Student: The target is the ribonuclease VapC from Streptomycetaceae: MAAELFLIDKSAHARILRPGMADVWTATLLRGQVSICPPTEAEILYSSRSPEDYVRVKRLLSDAYSWALVPDDGWSQVLQLQRKLSDAGQLRSAGIVDLLVAVTAMHHGLTVLHYDRDFETLAQHSELKTRWLAEPGSIA

The starting minibinder is: NKELREEMLKTFDKYKDILEKNSKISEAFRKALIMYFGNSPEDEIIKALKEVQKMLEEEAKKLQ

In silico complex, binder last:
């Protein structure tokens, strides 16, 4: 019986240790079943407030998550998925980081763990597996 | 610290039913988890975890 493995995005990372969320996700985190990809890590680190904060956050991410690399042809896949969104009139429903997370998750067989409706839109146009961190609308 | 991480996981797995039902104990465990990922001093994490483990052991005896 294979455990479900996740790729966390920024929106879920921001929320996963809140009261209620931590109870649900503690074992999954401690078992190393949650990965982060470089684009998401870079996005999170961009918000750091000092060189010291940058180092502290980088260490936190490496302690909490496994590393999942963007595939070699990831940019080609991003453009293909972006074209599908454009054809459906939904081009602005996913930014570049969201697209990179999606193609990385599909490449590694990971489920995107998120709290951002945009990943549900991406799943409508791909084989992306998604999981809400919590019931939509139930937390801020 | 790999050994501390494994101890936290063993504690969670052993007492998950209690943690799901007892919000006071689950909040104490959550605080220890935040200390661990936030790189608090190791001795402070160990003290917090031992306190949670005592609470869990006492609660488990009441449910027998």
């Amino acid at each position: 019986m294979a455990a479900e493995l996740f790729l966390i995005d920024k929106s879920a990372h921001a929320r996963i240790l809140r009261p209620g969320m931590a109870d649900v996700w503690t074992a999954t985190l401690l078992r190393g079943q949650v990965s982060i990809c470089p684009p998401t890590e870079a996005e999170i680190l961009y918000s750091s407030r000092s060189p010291e904060d940058y180092v502290r956050v980088k260490r936190l991410l490496s302690d909490a998550y496994s590393w999942a690399l963007v595939p070699d042809d990831g940019w080609s896949q991003v453009l293909q998925l972006q074209r599908k969104l454009s054809d459906a009139g939904q081009l602005r429903s996913a930014g570049i980081v969201d697209l990179l997370v999606a193609v990385t998750a599909m490449h590694h067989g990971l489920t995107v763990l998120h709290y951002d409706r945009d990943f549900e839109t991406l799943a409508q146009h791909s084989e992306l597996k998604t999981r809400w961190l919590a019931e939509p609308g139930s937390i801020a | 610290n790999k050994e501390l991480r494994e101890e936290m996981l063993k504690t969670f797995d052993k007492y998950k039913d209690i943690l799901e039902k007892n919000s006071k104990i689950s909040e104490a465990f959550r605080k220890a988890l935040i200390m661990y990922f936030g790189n608090s001093p190791e001795d402070e994490i160990i003290k917090a975890l031992k306190e949670v483990q005592k609470m869990l052991e006492e609660e488990a005896k009441k449910l027998q």

Tutor: Every structure and binding outcome discussed here is a computational prediction, not a measurement.

Student: If we introduce R5K/L9K/D13E/R30L into the starting binder, our first baseline, should we expect it to improve?

Tutor: No, expect a steep decline. In the baseline, binder R5 hydrogen-bonds to the backbone of target L29, L30 and D63, and binder R30 to that of target L17. Binder L9 packs against target A27, L30 and R31, while binder D13 forms a salt bridge with that same R31. The variant has no reliable bound structure, so the blame cannot be divided among its mutations.

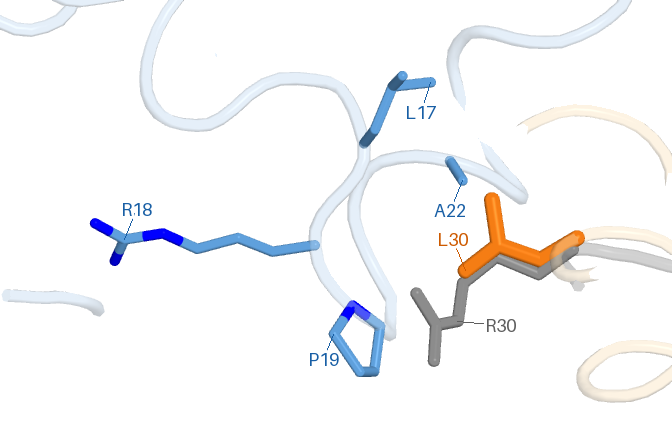
R30L near target L17, P19 and A22, with the variant laid onto the baseline pose, the old side chain gray, the new one orange and target residues blue. Dashes in these pictures mark polar contacts in a single prediction; the text follows the consensus of the predictions, so the two can differ.

Student: Does R5A/F37I do anything to binding at all?

Tutor: Yes, it is predicted to weaken it greatly, leaving no trustworthy pose. Alanine cannot make the side-chain hydrogen bonds of binder R5. F37, on the binder's second helix, lies against target L17, L29, D63 and A64, a patch that the smaller, branched isoleucine may cover poorly.

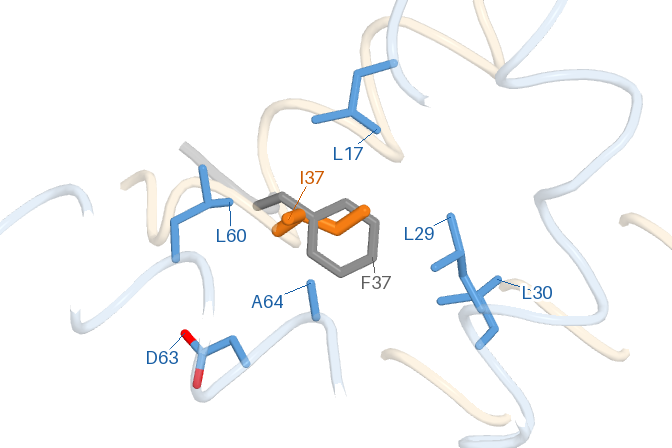
F37I among target L17, L29, D63 and A64.

Student: How would you characterise the impact of M8W/F29I on the bound state?

Tutor: The modelled bound state is severely destabilised. In the baseline, binder M8 only grazes target L30, and binder F29 rests on target T26. Tryptophan might crowd the first site, or isoleucine underfill the second, but without a dependable pose both are guesses.

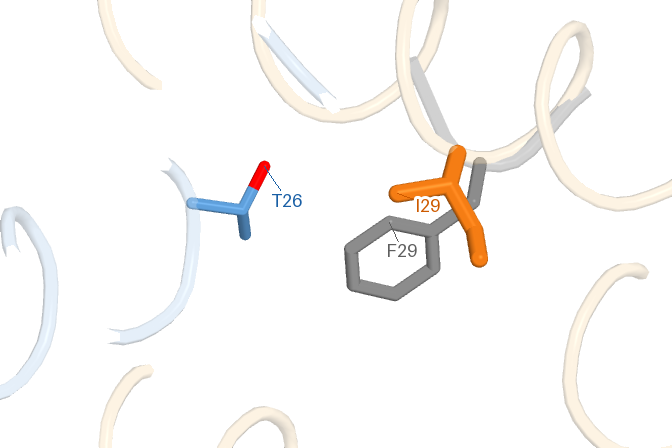
F29I beside target T26.

Student: If the R30K/F37A variant were made, would it lose grip on the target?

Tutor: Yes, its predicted grip loosens drastically, and its placement becomes uncertain. Alanine removes the ring of binder F37. Binder R30, also on the second helix, lies along target P19 and A22 while bonding to the target backbone. Lysine keeps the charge but lacks arginine's flat, hydrogen-bonding guanidinium group, so either mutation could contribute.

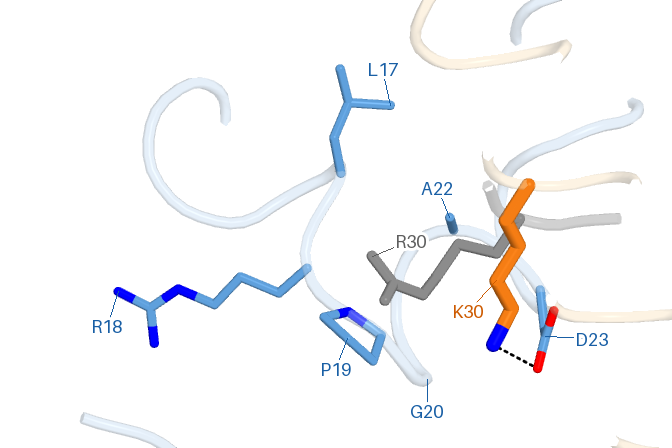
R30K near target L17, P19, A22 and D23.

Student: Is L9K/M35L/F37L/N39G a gain, a loss or neutral for binding?

Tutor: A large predicted loss, with no clear docking position. In the baseline, binder M35 makes no consistent contact, and binder N39 only skims target R59 and D63. The likelier causes are L9K, which puts a charge into a packing position, and F37L, which removes the aromatic ring.

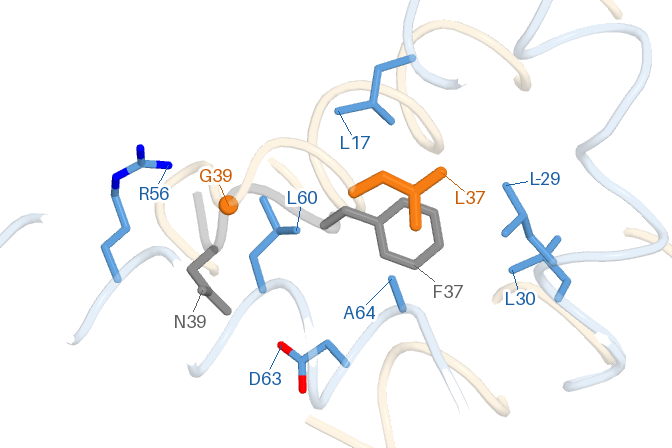
F37L and N39G near target L17, L29, R56, D63 and A64.

Student: Does D13E/R30Y/N39G/A48V bind more tightly than the baseline?

Tutor: No, computed binding is far weaker, and no convincing complex emerges. A48, on the binder's third helix, has no regular target contact. Suspicion falls on R30Y, since a rigid tyrosine may be unable to follow arginine's path to the backbone of target L17.

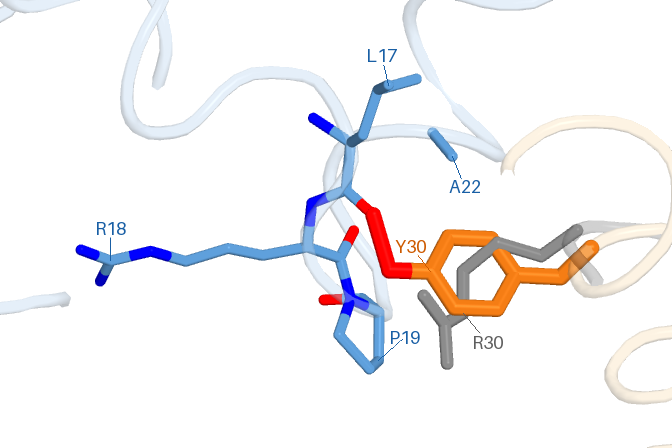
R30Y beside target L17, R18, P19 and A22.

Student: Should we expect F12L/I34E to improve the binder?

Tutor: No, expect a large decline. Binder F12, on the first helix, covers target T26 and A27, and binder I34 lightly touches target L17. Leucine offers less surface than phenylalanine, and glutamate would bring a charge near a greasy side chain. The pose is too uncertain to separate these explanations.

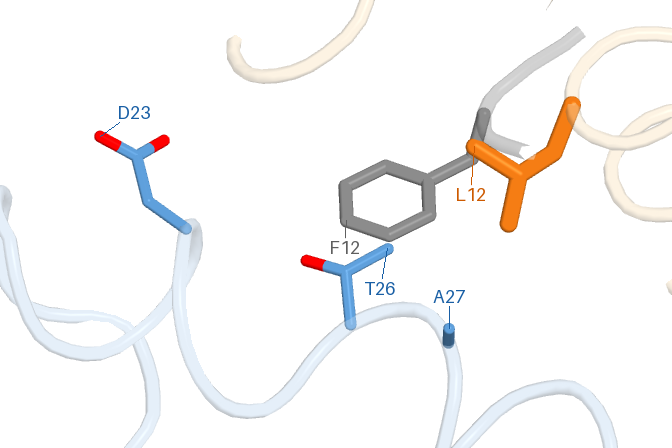
F12L near target D23, T26 and A27.

Student: Does F12Y/S26D/F29L/R30V affect binding at all?

Tutor: Yes, predicted binding weakens sharply, with no reliable pose. Valine cannot reproduce the hydrogen bond of binder R30, and both binder rings on target T26 change. Binder S26 also sits at the edge of target D23, so an aspartate there might be repelled.

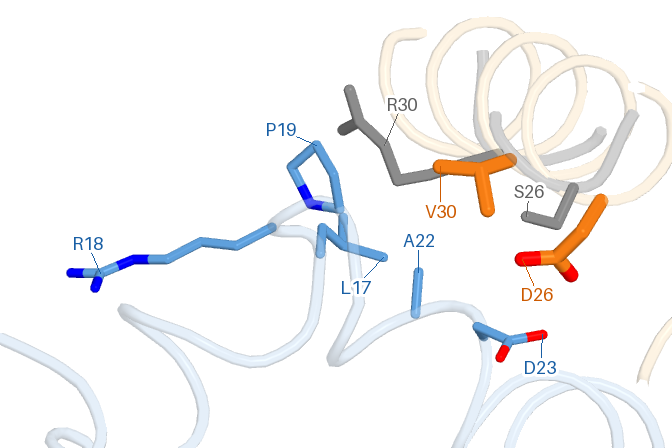
R30V and S26D near target L17, P19, A22 and D23.

Student: What is the impact of L9E/F37K on the bound state?

Tutor: It is strongly destabilised in the prediction, which cannot place the binder with confidence. Hydrophobic binder side chains that lie against target leucines both become charged. Burying charges is costly, and any pairing with target R31 or D63 presumably fails to compensate.

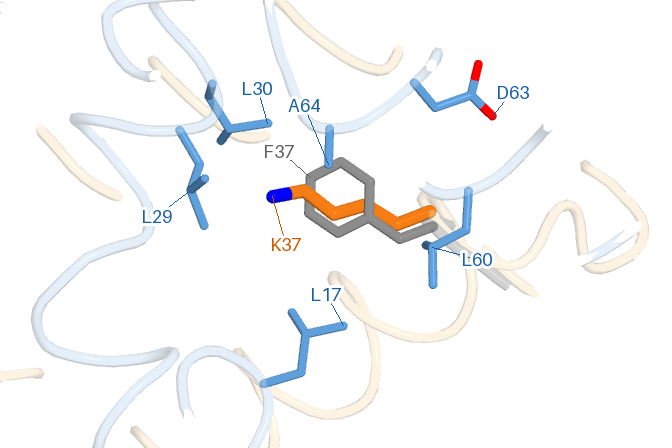
F37K among target L17, L29, D63 and A64.

Student: Would the F12H/Y36L variant lose grip on the target?

Tutor: No, its grip is predicted to tighten, and it becomes the baseline. Binder H12 keeps a flat ring against target T26 but gives up target A27. Binder L36 brushes target L30 and D63, where the tyrosine has no lasting contact. A more polar ring may suit the area around the threonine, but these modest changes do not clearly explain the gain or show which mutation earns it.

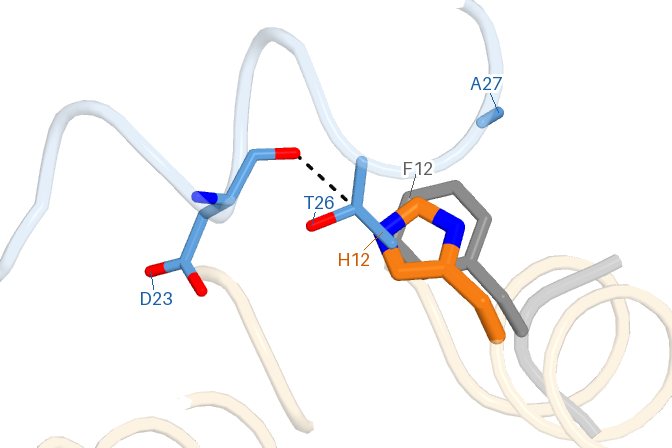
F12H near target D23, T26 and A27.

Student: Would you label R30E/L33S as gain, loss or neutral?

Tutor: Loss, by a wide computed margin, and without a credible pose. Unlike binder R30, glutamate cannot donate a side-chain hydrogen bond to the backbone of target L17. Binder L33 nestles against target T26 and L30, and a small, polar serine probably leaves that surface uncovered.

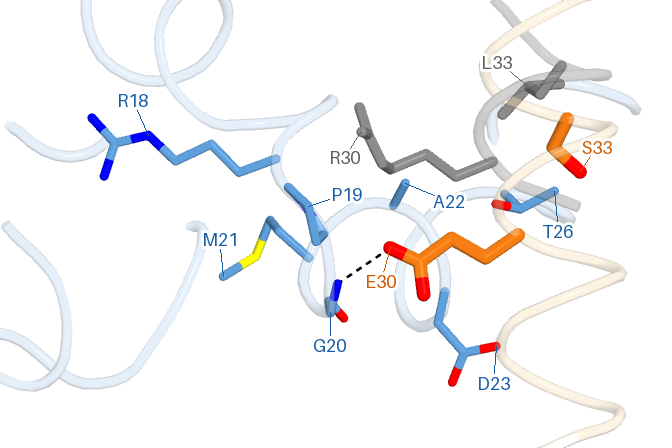
R30E and L33S near target P19, A22, D23 and T26.

Student: Does L19E/F37Y bind the target more tightly than the baseline?

Tutor: No, modelled binding is much weaker. Binder Y37 keeps target D63 and A64 but loses target L17, L29 and L30, all reached by the baseline's phenylalanine, perhaps because the hydroxyl fits badly among leucines. Binder position 19, previously without a stable contact, now puts a negative charge near target D23. Binder H12 gains packing with target A27, and binder S26 a hydrogen bond to target D23, but these apparently fall short.

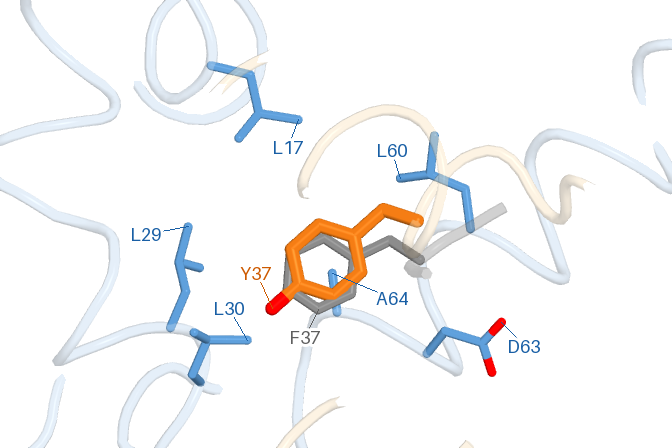
F37Y among target L17, L29, L30, D63 and A64.

Student: If we introduce D13E/I34L, should the binder improve?

Tutor: Yes, improvement is expected, and both mutations join the baseline. Binder E13 preserves the salt bridge to target R31. Binder L34 packs against target L17, which isoleucine only grazes. Leucine's different branching plausibly gives a better fit, though the longer acid could help too. D13E also appears in earlier losing variants, a reminder that a group's outcome does not judge each member.

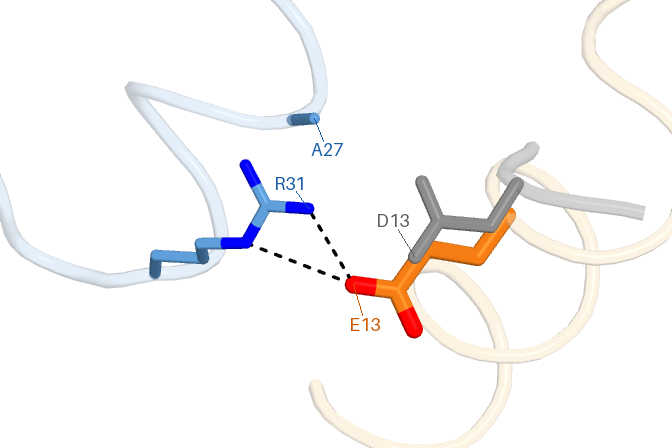
D13E beside target A27 and R31.

Student: Does K10E/L19I/N39G/K47R do anything to binding?

Tutor: Yes, it strengthens predicted binding, and all four mutations are carried forward. Binder positions 10 and 47 have no persistent contact before or after, and position 19 still just brushes target D23. In the binder's loop, glycine trades the packing of N39 against target R59 for glancing contacts with target R59 and D63. The gains appear elsewhere: binder M8 now packs against target L30, and binder H12 hydrogen-bonds to the backbone of target D23. The binder may settle a little differently, but no single mutation can be credited.

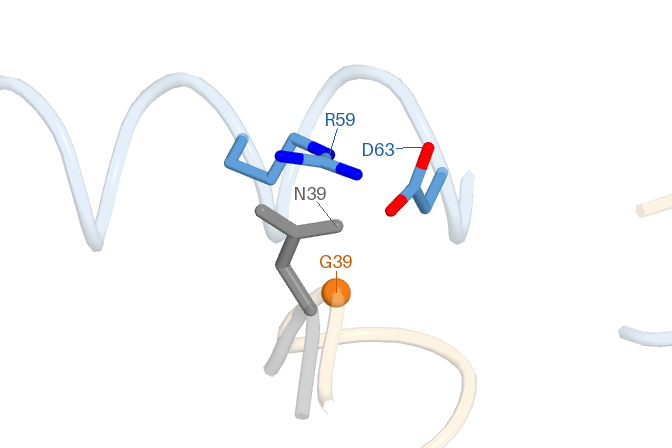
N39G near target R59 and D63.

Student: How does E20V/L56A affect the bound state?

Tutor: It is predicted to be destabilised. Binder position 20 loses its faint contact with target D23, while position 56, on the third helix, has no regular contact either way. Binder L33 also stops packing against target T26. That suggests an indirect effect, perhaps through how the binder's helices support one another.

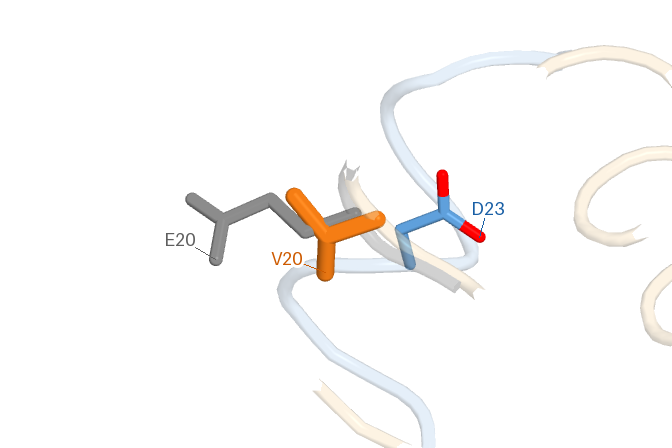
E20V near target D23.

Student: If M8L/V52A were made, would it lose grip?

Tutor: Yes, its grip is expected to loosen. Binder M8 lies against target L30, whereas leucine hardly reaches it, possibly because it is shorter and less flexible. Binder position 52 has no consistent target contact in either form, but shrinking it might disturb the binder's own packing.

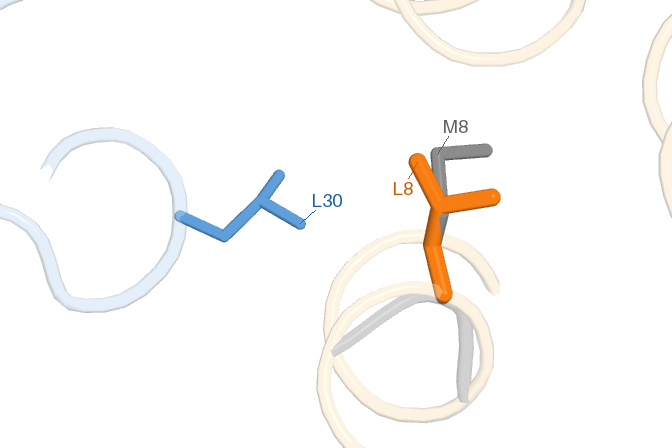
M8L beside target L30.

Student: Is L9Y/E27K/F29H/F37W a gain, a loss or neutral?

Tutor: A heavy predicted loss, with no dependable bound arrangement. Binder E27 scarcely meets target P19, but the other three positions all provide packing. Larger rings at binder positions 9 and 37 may crowd target L30, which both contact in the baseline, while F29H offers target T26 a smaller, more polar partner.

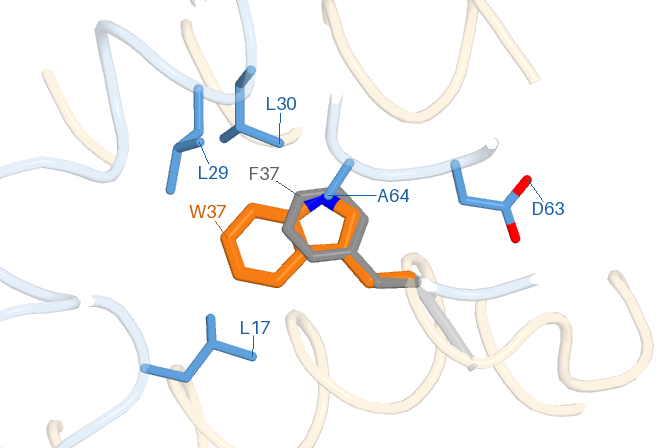
F37W among target L17, L29, L30, D63 and A64.

Student: Does L9I/F37L bind more tightly than the baseline?

Tutor: No, predicted binding is far weaker. Binder I9 keeps target L30 and R31 but loses A27. Binder L37 keeps target L17 and A64 but loses L29, L30 and D63. Binder R5 also loses its hydrogen bond to the backbone of target L29. Both mutations preserve hydrophobicity, so shape seems to matter as well.

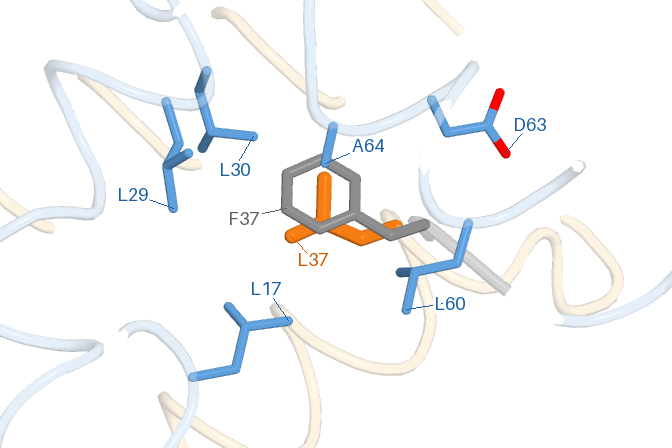
F37L among target L17, L29, L30, D63 and A64.

Student: Should we expect an improvement from E13Y/E20D?

Tutor: No, expect a large decline. Binder Y13 packs against target A27 and R31 and hydrogen-bonds to the latter, but the salt bridge is gone. Binder D20 puts its negative charge close to target D23, which the glutamate only skims. Lost attraction and added repulsion may outweigh the new packing.

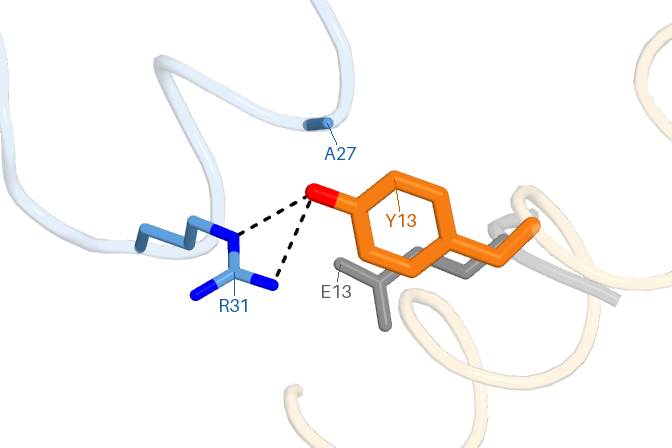
E13Y beside target A27 and R31.

Student: Which design is best overall?

Tutor: The one carrying K10E/F12H/D13E/L19I/I34L/Y36L/N39G/K47R, which is predicted to be far better than the start and has a confidently modelled interface: NKELREEMLETHEKYKDIIEKNSKISEAFRKALLMLFGGSPEDEIIRALKEVQKMLEEEAKKLQ

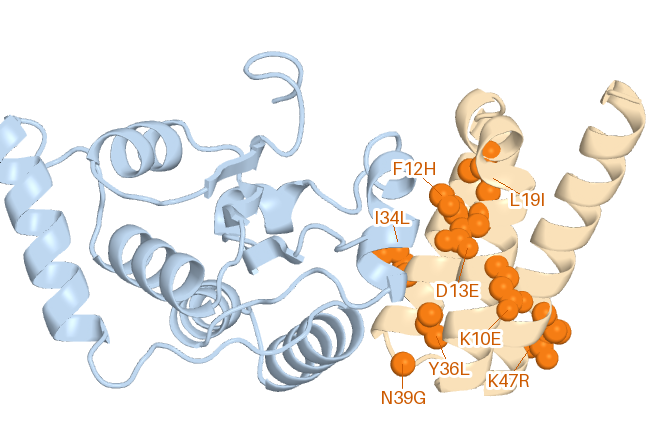
The whole final complex, with the target pale blue, the binder pale orange and side chains that differ from the start as orange spheres.

Student: What does this target want from a binder?

Tutor: The predictions favor two helices presenting closely fitted hydrophobic side chains, with arginines bonding to the target's backbone. Binder F37 spans target L17, L29, L30, D63 and A64. Binder M8, L9 and L33 gather around target L30, binder F29 covers target T26, and binder L34 meets target L17. Binder R5 bonds to the backbone of target L29, L30 and D63, and binder R30 to that of target L17.

Around these, they favor an acid at binder position 13 for target R31, and polar hydrogen-bonding partners, binder H12 and S26, for target D23.

They disfavor charges at the hydrophobic positions, acids brought close to target D23, and possibly trimming side chains on the binder's third helix. Every variant that alters binder R5, L9, F29, R30 or F37 fares far worse, even with a similar residue. Those mutations always come with others, so their individual costs are unknown, but the predictions favor keeping both the chemistry and the shape of these side chains.